The target is a thioesterase domain-containing protein from Actinomycetota.

Target sequence: MDNTDLSSGLIGMLGIRVVSVDADSCVLSWTTGPEHFQPVGITHGGVFCAAVETAASIAAGAWFGDRGQVVGTSNHTEFLRPVREGTMTATAIPVHRGRSQQLWDVAITDEQGRLVSTGRVRLANLPG

Starting nanobody, numbered sequentially along the chain: QVQLQESGGGLVQPGGSLRLSCAASGFDFDDYLMYWVRQAPEKGLEWVSVIFPISGSSYYADSVKGRFTVSRDNAKNTLYLQMNSLKPEDAAQYYCAKNNGPGLSISDLVRGQGTQVTVSS

Modelled complex:
Amino acid sequence: MDNTDLSSGLIGMLGIRVVSVDADSCVLSWTTGPEHFQPVGITHGGVFCAAVETAASIAAGAWFGDRGQVVGTSNHTEFLRPVREGTMTATAIPVHRGRSQQLWDVAITDEQGRLVSTGRVRLANLPG
Amino acid sequence: QVQLQESGGGLVQPGGSLRLSCAASGFDFDDYLMYWVRQAPEKGLEWVSVIFPISGSSYYADSVKGRFTVSRDNAKNTLYLQMNSLKPEDAAQYYCAKNNGPGLSISDLVRGQGTQVTVSS
């Protein structure tokens, strides 16, 4: 498993970085601002979807380990509070970790600890 | 400003049940994950459960899963913990808590004064 170098691709473009990861959790952080805005001037919901997907995928990969790879198969993300600017933290929480599938919840909180967004990701375990 | 007032603790025999309550004020209860944590004598804090504000999704430490149920009543700004099949290992001071920053770590929580649960025959 890479040591979570997110400096390239979509996640790198969004400025999302890994704070911590182990088999039971993943914590990401980023500062949302004008480069993340949708046209009306608040953080685009897609940014939260990307953070949800990434936190779950990293955590699921860490748990599955050397048994193979893990790929996301669905992402359901709720947007609970509009955000313009500030530091966001995404934390992945395991729901189910089975032989062929995993299910992870992700909570995204603001600097005050308010829940801004939450998501659930299903992933497939690909042995090998 | 943030006030968390736990109640419902007491003495119970092994296998018994207790229901803890936590009255919250001084913040918008519906915006925060709420937690139960506990501390036995000479031990560190142990998280017990967490519940999401709107969805009501709840999570439990393995040691209490299947025996404890967390719930919340957002209209009353109240958090509950139903504790069934209590064991001597569950004896502890139980705290209601909310996160005091972006992290979900137990060290970042604001706690009330707690309520004592004692399990003995």

None of these binders was made or measured, so every structure and outcome is a computed prediction.

## Mutant 1: Ile54Leu

Against the running best, here the starting design, Ile54Leu likely ties on predicted binding. In the binder's CDR2 loop, Ile54 has no lasting contact with the target, while leucine reaches target Leu80. The added hydrophobic contact brings no evident benefit, so isoleucine stays.

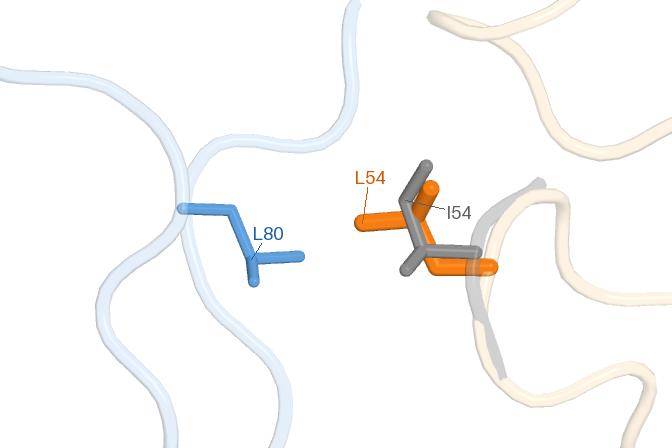
Ile54Leu beside target Leu80, with the old side chain gray, the new one orange and the target blue. Each close-up shows one of several predicted models, with close polar atoms joined by dashes; the discussion ignores those that don't recur across predictions.

## Mutant 2: Leu33Phe + Leu104Pro

The Leu33Phe + Leu104Pro variant is expected to bind more weakly than the running best. Leu33 in CDR1 rests on target Leu115, and Leu104 in CDR3 on target Thr91. The mutant cannot be placed reliably and is dropped. The ring may crowd its site, or proline may distort its loop.

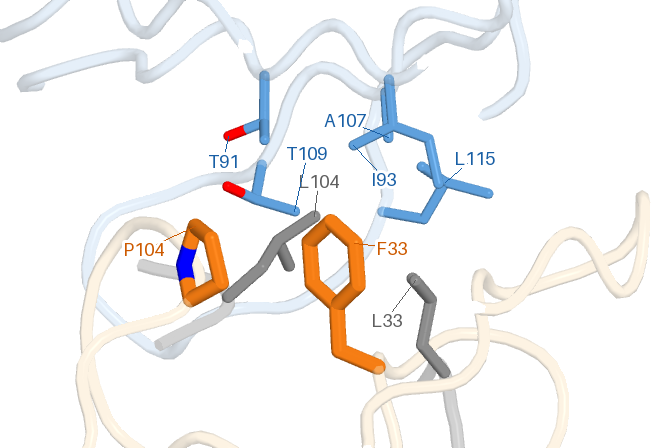
Leu33Phe + Leu104Pro near target Thr91, Ala107 and Leu115.

## Mutant 3: Pro102Asn

With Pro102Asn in place, the binder is predicted to underperform the running best. Pro102 in CDR3 lies against target Glu111 and hydrogen-bonds through its backbone to target Thr109. The mutant's contacts are uncertain, but proline's rigid ring may hold the backbone ready for that bond. Proline stays.

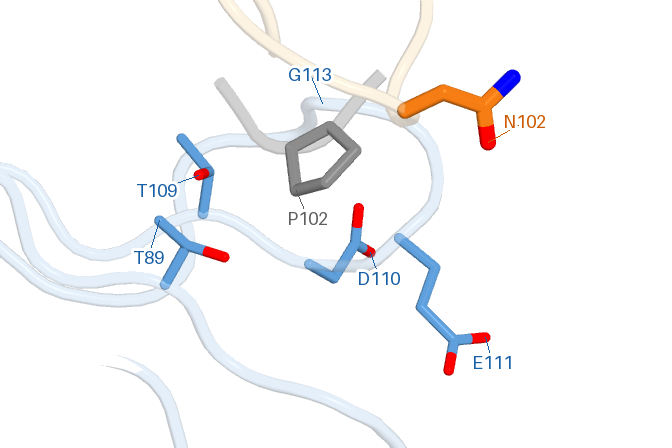
Pro102Asn laid onto the earlier pose, near target Thr109 and Glu111.

## Mutant 4: Asp31Tyr + Pro53Asp

Carrying Asp31Tyr + Pro53Asp, the binder is modelled to bind worse than the running best. Asp31 in CDR1 forms a salt bridge with target Arg81, leans on target Arg114 and shares a backbone hydrogen bond with target Leu115, which binder Pro53 also touches.

No dependable pose emerges, and the pair is discarded. Losing the salt bridge or putting a charge beside leucine could each be costly.

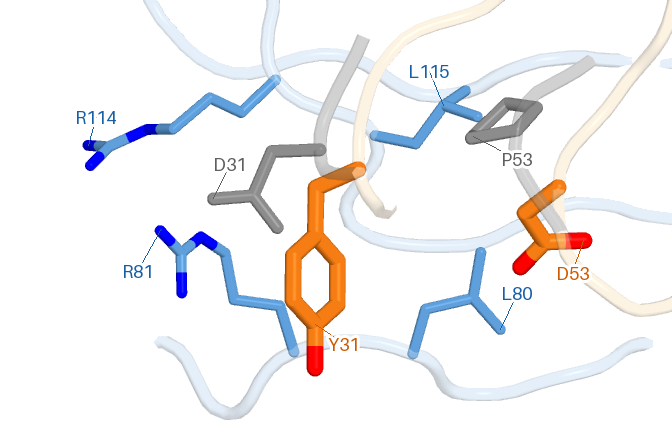
Asp31Tyr + Pro53Asp with target Arg81, Arg114 and Leu115.

## Mutant 5: Leu33His + Ser55Thr

Against the running best, Leu33His + Ser55Thr loses heavily on predicted binding. Binder Leu33 meets target Leu115, whereas Ser55 in CDR2 has no regular partner. Polar histidine may suit that hydrophobic spot poorly, though two changes and an unresolved pose leave the cause open. The pair is not kept.

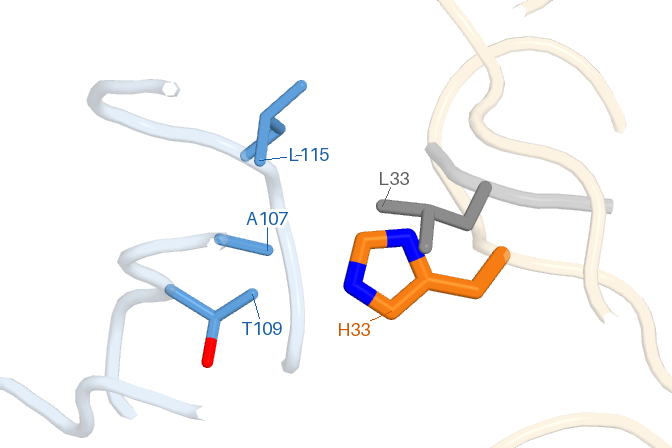
Leu33His near target Ala107, Thr109 and Leu115.

## Mutant 6: Leu33Ala

The Leu33Ala variant is predicted to show weaker binding than the running best. Its placement is unclear, but alanine's lone methyl group is probably too short to reach target Leu115 as leucine does. The binder keeps Leu33.

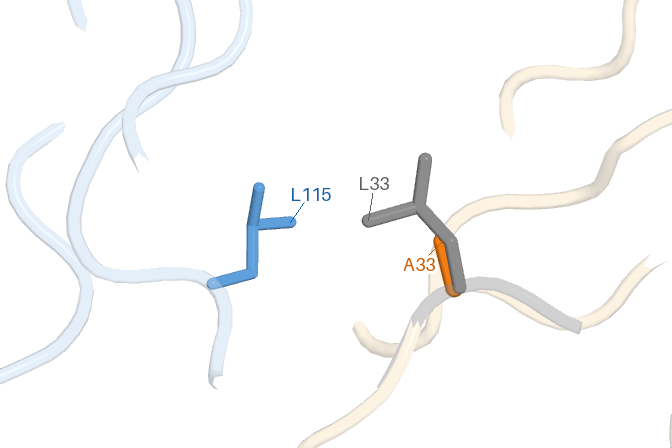
Leu33Ala beside target Leu115.

## Mutant 7: Gly101Leu + Pro102Gln

With Gly101Leu + Pro102Gln in place, the binder is expected to fall far below the running best. Gly101 in CDR3 skims the target loop from Asp110 to Gly113, next to binder Pro102's bond with target Thr109. The mutant finds no convincing pose and is dropped. Replacing flexible glycine and rigid proline may undo the shape of this turn.

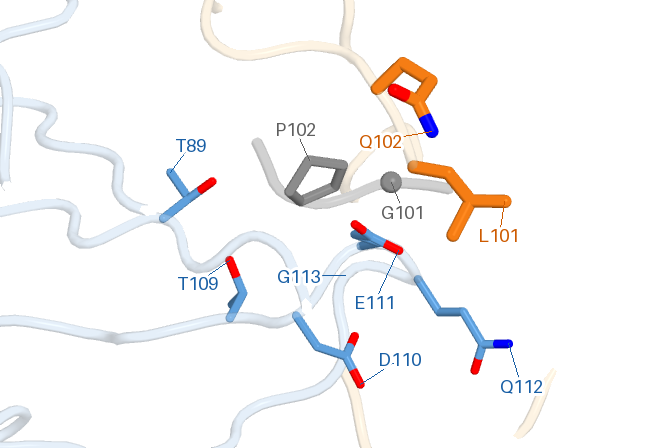
Gly101Leu + Pro102Gln along target Thr109 to Gly113.

## Mutant 8: Leu33Ala + Ile54Leu

Carrying Leu33Ala + Ile54Leu, the binder is computed to bind worse than the running best. Separately, the first change loses and the second ties. The combined pose is uncertain, but any contact with target Leu80 apparently fails to offset the shorter side chain facing target Leu115. Neither change is kept.

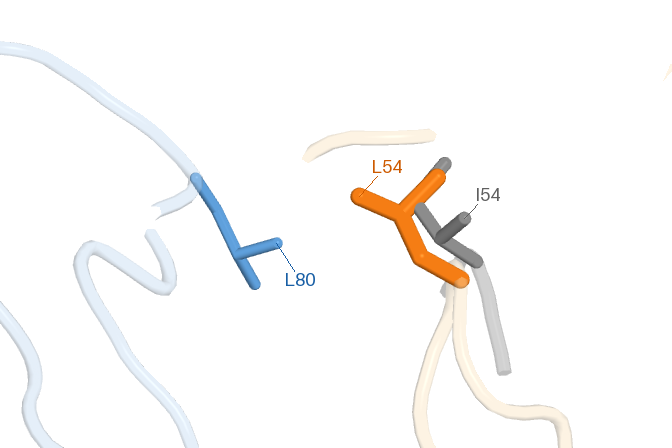
Ile54Leu next to target Leu80.

## Mutant 9: Ser55Thr

Against the running best, Ser55Thr likely wins on predicted binding and is carried forward. Threonine keeps serine's hydroxyl, adds a methyl group and brushes target Thr118, where serine has no stable contact. So light a touch hardly explains the gain. The result does point to histidine as the likelier problem in Leu33His + Ser55Thr.

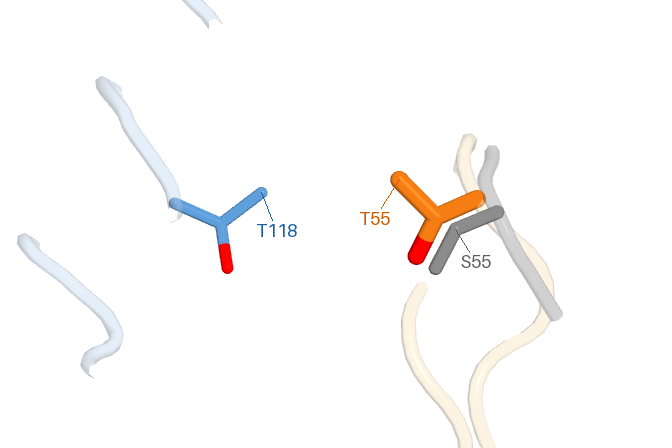
Ser55Thr beside target Thr118.

## Mutant 10: Gly101Glu

The Gly101Glu variant is expected to show far weaker binding than the running best. Binder Gly101 grazes target Glu111, Gln112 and Gly113. The mutant's pose is unresolved, but glutamate may be repelled by target Glu111, or there may be no room for a side chain, which would also fit the earlier leucine mutant. Glycine stays.

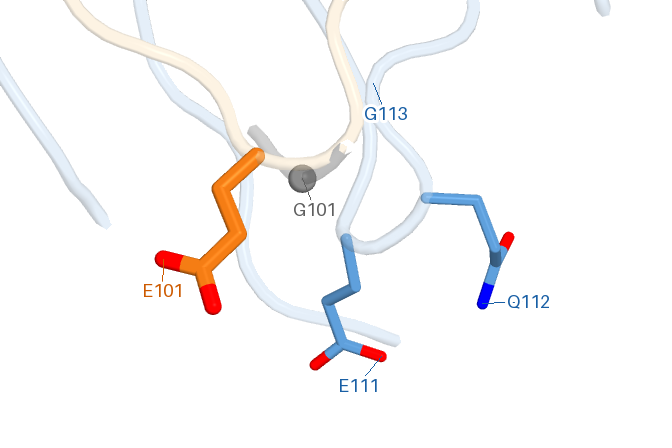
Gly101Glu facing target Glu111, Gln112 and Gly113.

## Mutant 11: Tyr32Leu

With Tyr32Leu in place, the binder is predicted to trail the running best by a wide margin. Tyr32 in CDR1 lies across target Gly113 and Arg114. A flat ring can cover exposed backbone and an arginine side chain in a way branched leucine probably cannot. No reliable pose shows what leucine does, and tyrosine stays.

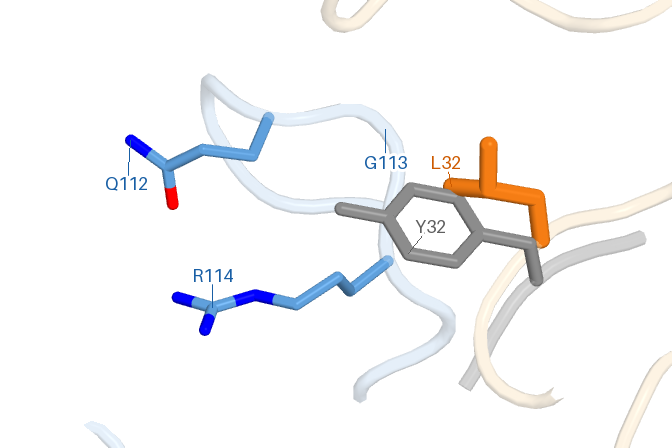
Tyr32Leu with target Gln112, Gly113 and Arg114.

## Mutant 12: Tyr59Thr

Carrying Tyr59Thr, the binder is modelled to bind better than the running best and replaces it. Tyr59 in CDR2 touches target Ile93 and hydrogen-bonds to target Asp105. Threonine keeps only the first contact, and the binder shifts.

Binder Phe52 gains target Thr91, Asp105 and Val106 while leaving target Leu115 and Thr118, and binder Leu33 also leaves Leu115. The smaller residue may let CDR2 settle more favorably on the target's strands.

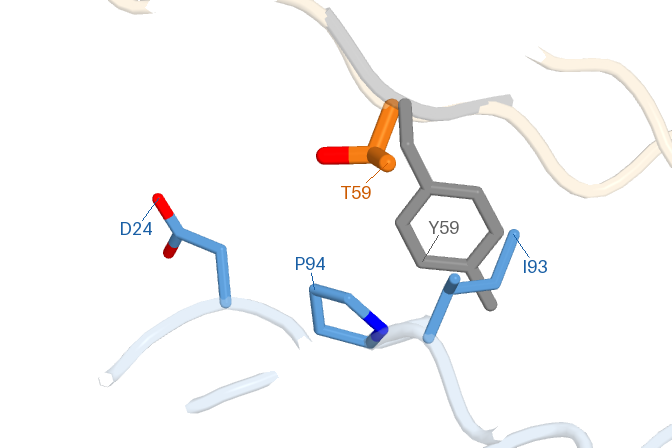
Tyr59Thr near target Asp24, Ile93 and Pro94, with the old binder laid onto the new pose.

## Mutant 13: Ile54Val

Against the running best, Ile54Val likely ties on computed binding. In the shifted pose, binder Ile54 sits against target Leu115, and valine keeps that contact with one carbon fewer. The position seems tolerant of similar aliphatic side chains, and isoleucine remains.

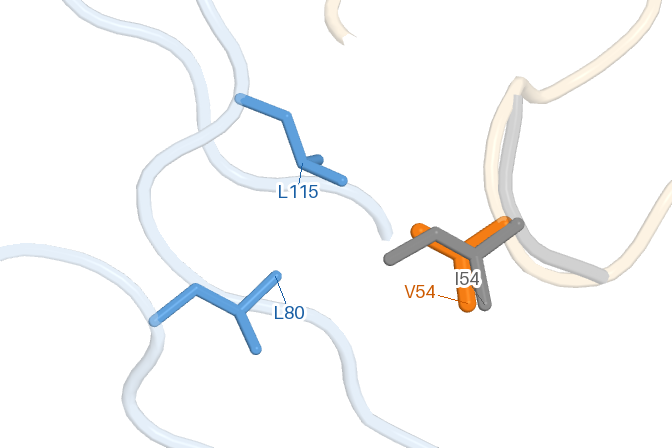
Ile54Val near target Leu80 and Leu115.

## Mutant 14: Leu104Met

The Leu104Met variant is predicted to bind on par with the running best. Binder Leu104 now contacts target Val19, Val27 and Thr89. Flexible methionine keeps Val27 and trades the other two for target Thr91, apparently an even exchange. The change is not adopted.

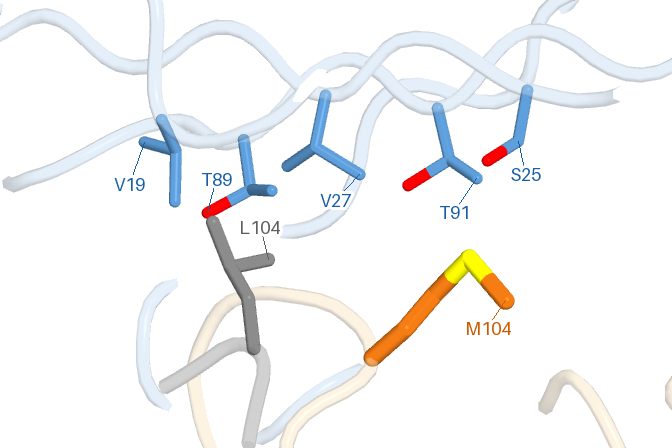
Leu104Met among target Val19, Val27, Thr89 and Thr91.

## Mutant 15: Phe52Leu

With Phe52Leu in place, the binder appears to match the running best in predicted binding. Leucine retains target Ile93, Asp105 and Ala107 but gives up Thr91 and Val106, while binder Leu104 loses target Thr89. Covering the middle of this patch may matter more than having a ring. Phenylalanine stays.

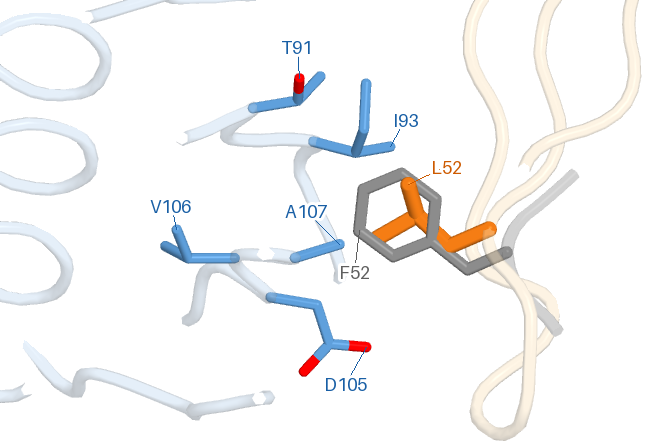
Phe52Leu over target Thr91, Ile93, Asp105, Val106 and Ala107.

## Mutant 16: Ser57Trp + Gly101Gln

Carrying Ser57Trp + Gly101Gln, the binder is expected to bind far worse than the running best. Ser57 in CDR2 nestles against target Ile93 and hydrogen-bonds to target Asp105, while binder Gly101 lightly touches the target's Asp110 to Gly113 loop. Added bulk could disrupt either site, and no trustworthy pose separates the two. Both changes are discarded.

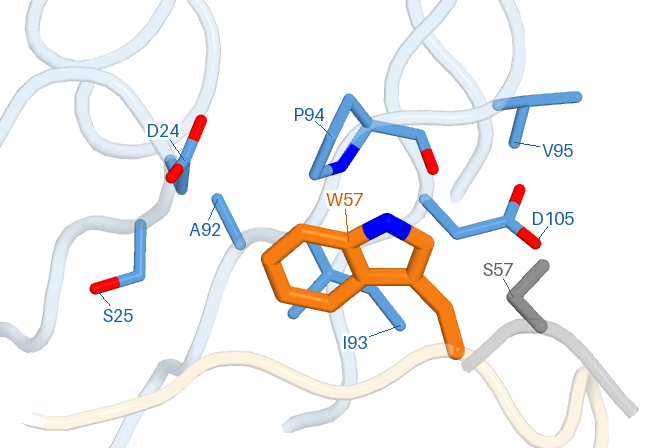
Ser57Trp near target Ile93, Pro94, Val95 and Asp105.

## Mutant 17: Ser58Thr + Asn100Asp

Against the running best, Ser58Thr + Asn100Asp likely wins on predicted binding, and both changes are kept. In CDR2, position 58 loses its faint contact with target Ile93 and Pro94. In CDR3, position 100 goes from grazing target Glu111 through Gly113 to grazing only Gln112.

The benefit may come from the accompanying shift in pose. Binder Tyr32 gains a hydrogen bond to the backbone of target Gln112, and binder Leu33 meets target Ala107 and Leu115. In exchange, binder Phe52 leaves target Thr91 and Val106, and binder Ile54 leaves target Leu115. Neither change can be credited alone.

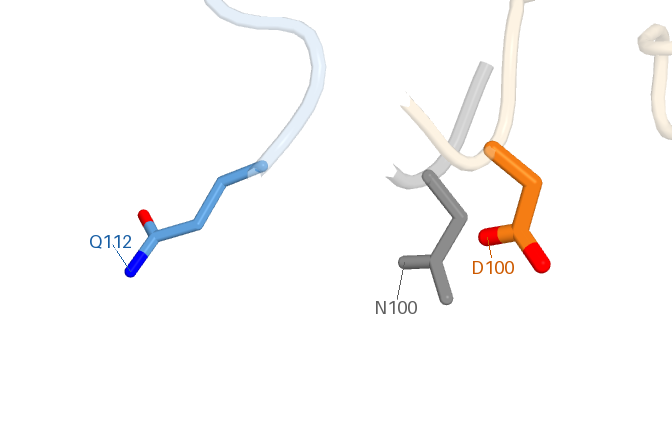
Asn100Asp beside target Gln112.

## Mutant 18: Leu104Met

The Leu104Met variant is now predicted to show far weaker binding than the running best and is dropped. Leucine rests on target Thr91, whereas methionine reaches target Val19 and the binder moves.

Binder Phe52 and Ile54 regain the contacts they have just given up, but Phe52 loses target Thr118, binder Tyr32 loses its bond to target Gln112, and binder Leu33 leaves target Leu115. A previously neutral change thus becomes costly, perhaps because it undoes the new pose.

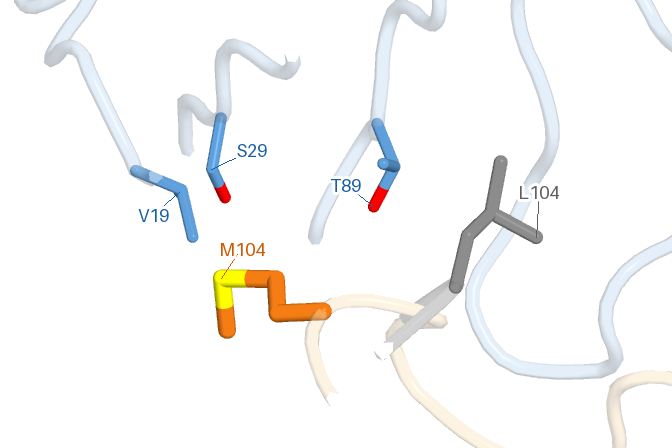
Leu104Met near target Val19, Ser29 and Thr89, with the old binder laid onto the new pose.

## What this target wants from a binder

The overall best carries Ser55Thr + Ser58Thr + Tyr59Thr + Asn100Asp. It is predicted to bind far better than the start, with a confidently modelled interface.

Final sequence: QVQLQESGGGLVQPGGSLRLSCAASGFDFDDYLMYWVRQAPEKGLEWVSVIFPITGSTTYADSVKGRFTVSRDNAKNTLYLQMNSLKPEDAAQYYCAKNDGPGLSISDLVRGQGTQVTVSS

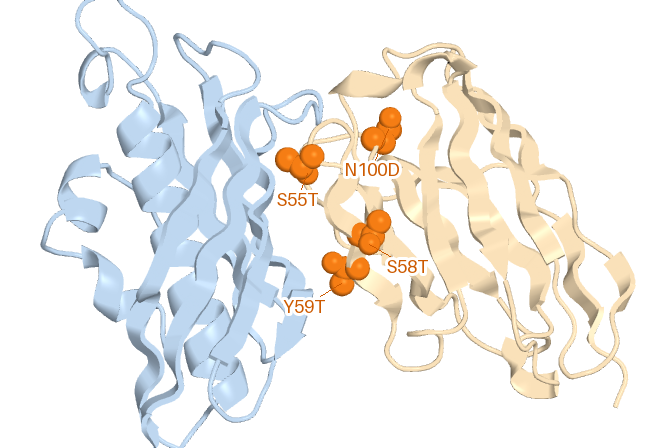
The final complex, with the target pale blue, the binder pale orange and the changed side chains as orange spheres.

Along the target's loops, the predictions favor an acidic binder Asp31 for target Arg81, an aromatic Tyr32 over target Gly113 and Arg114, and nonpolar Leu33 and Pro53 against target Leu115. In CDR3, they favor keeping Gly101, with Asn99 bonded to the backbone of target Gly113 and the Pro102 backbone bonded to target Thr109.

On the strands, they favor phenylalanine or leucine at binder position 52 over target Ile93 and Ala107, a small polar Ser57 bonded to target Asp105 and Arg120, and Leu104 on target Thr91. Threonine suits binder positions 55 and 59, Thr58 and Asp100 are supported only as a pair, and position 54 accepts similar aliphatic residues.

The predictions discourage adding a side chain at binder position 101, replacing Tyr32, Leu33 or Pro102, and assuming that a change tolerated in one pose, such as Leu104Met, remains harmless in another.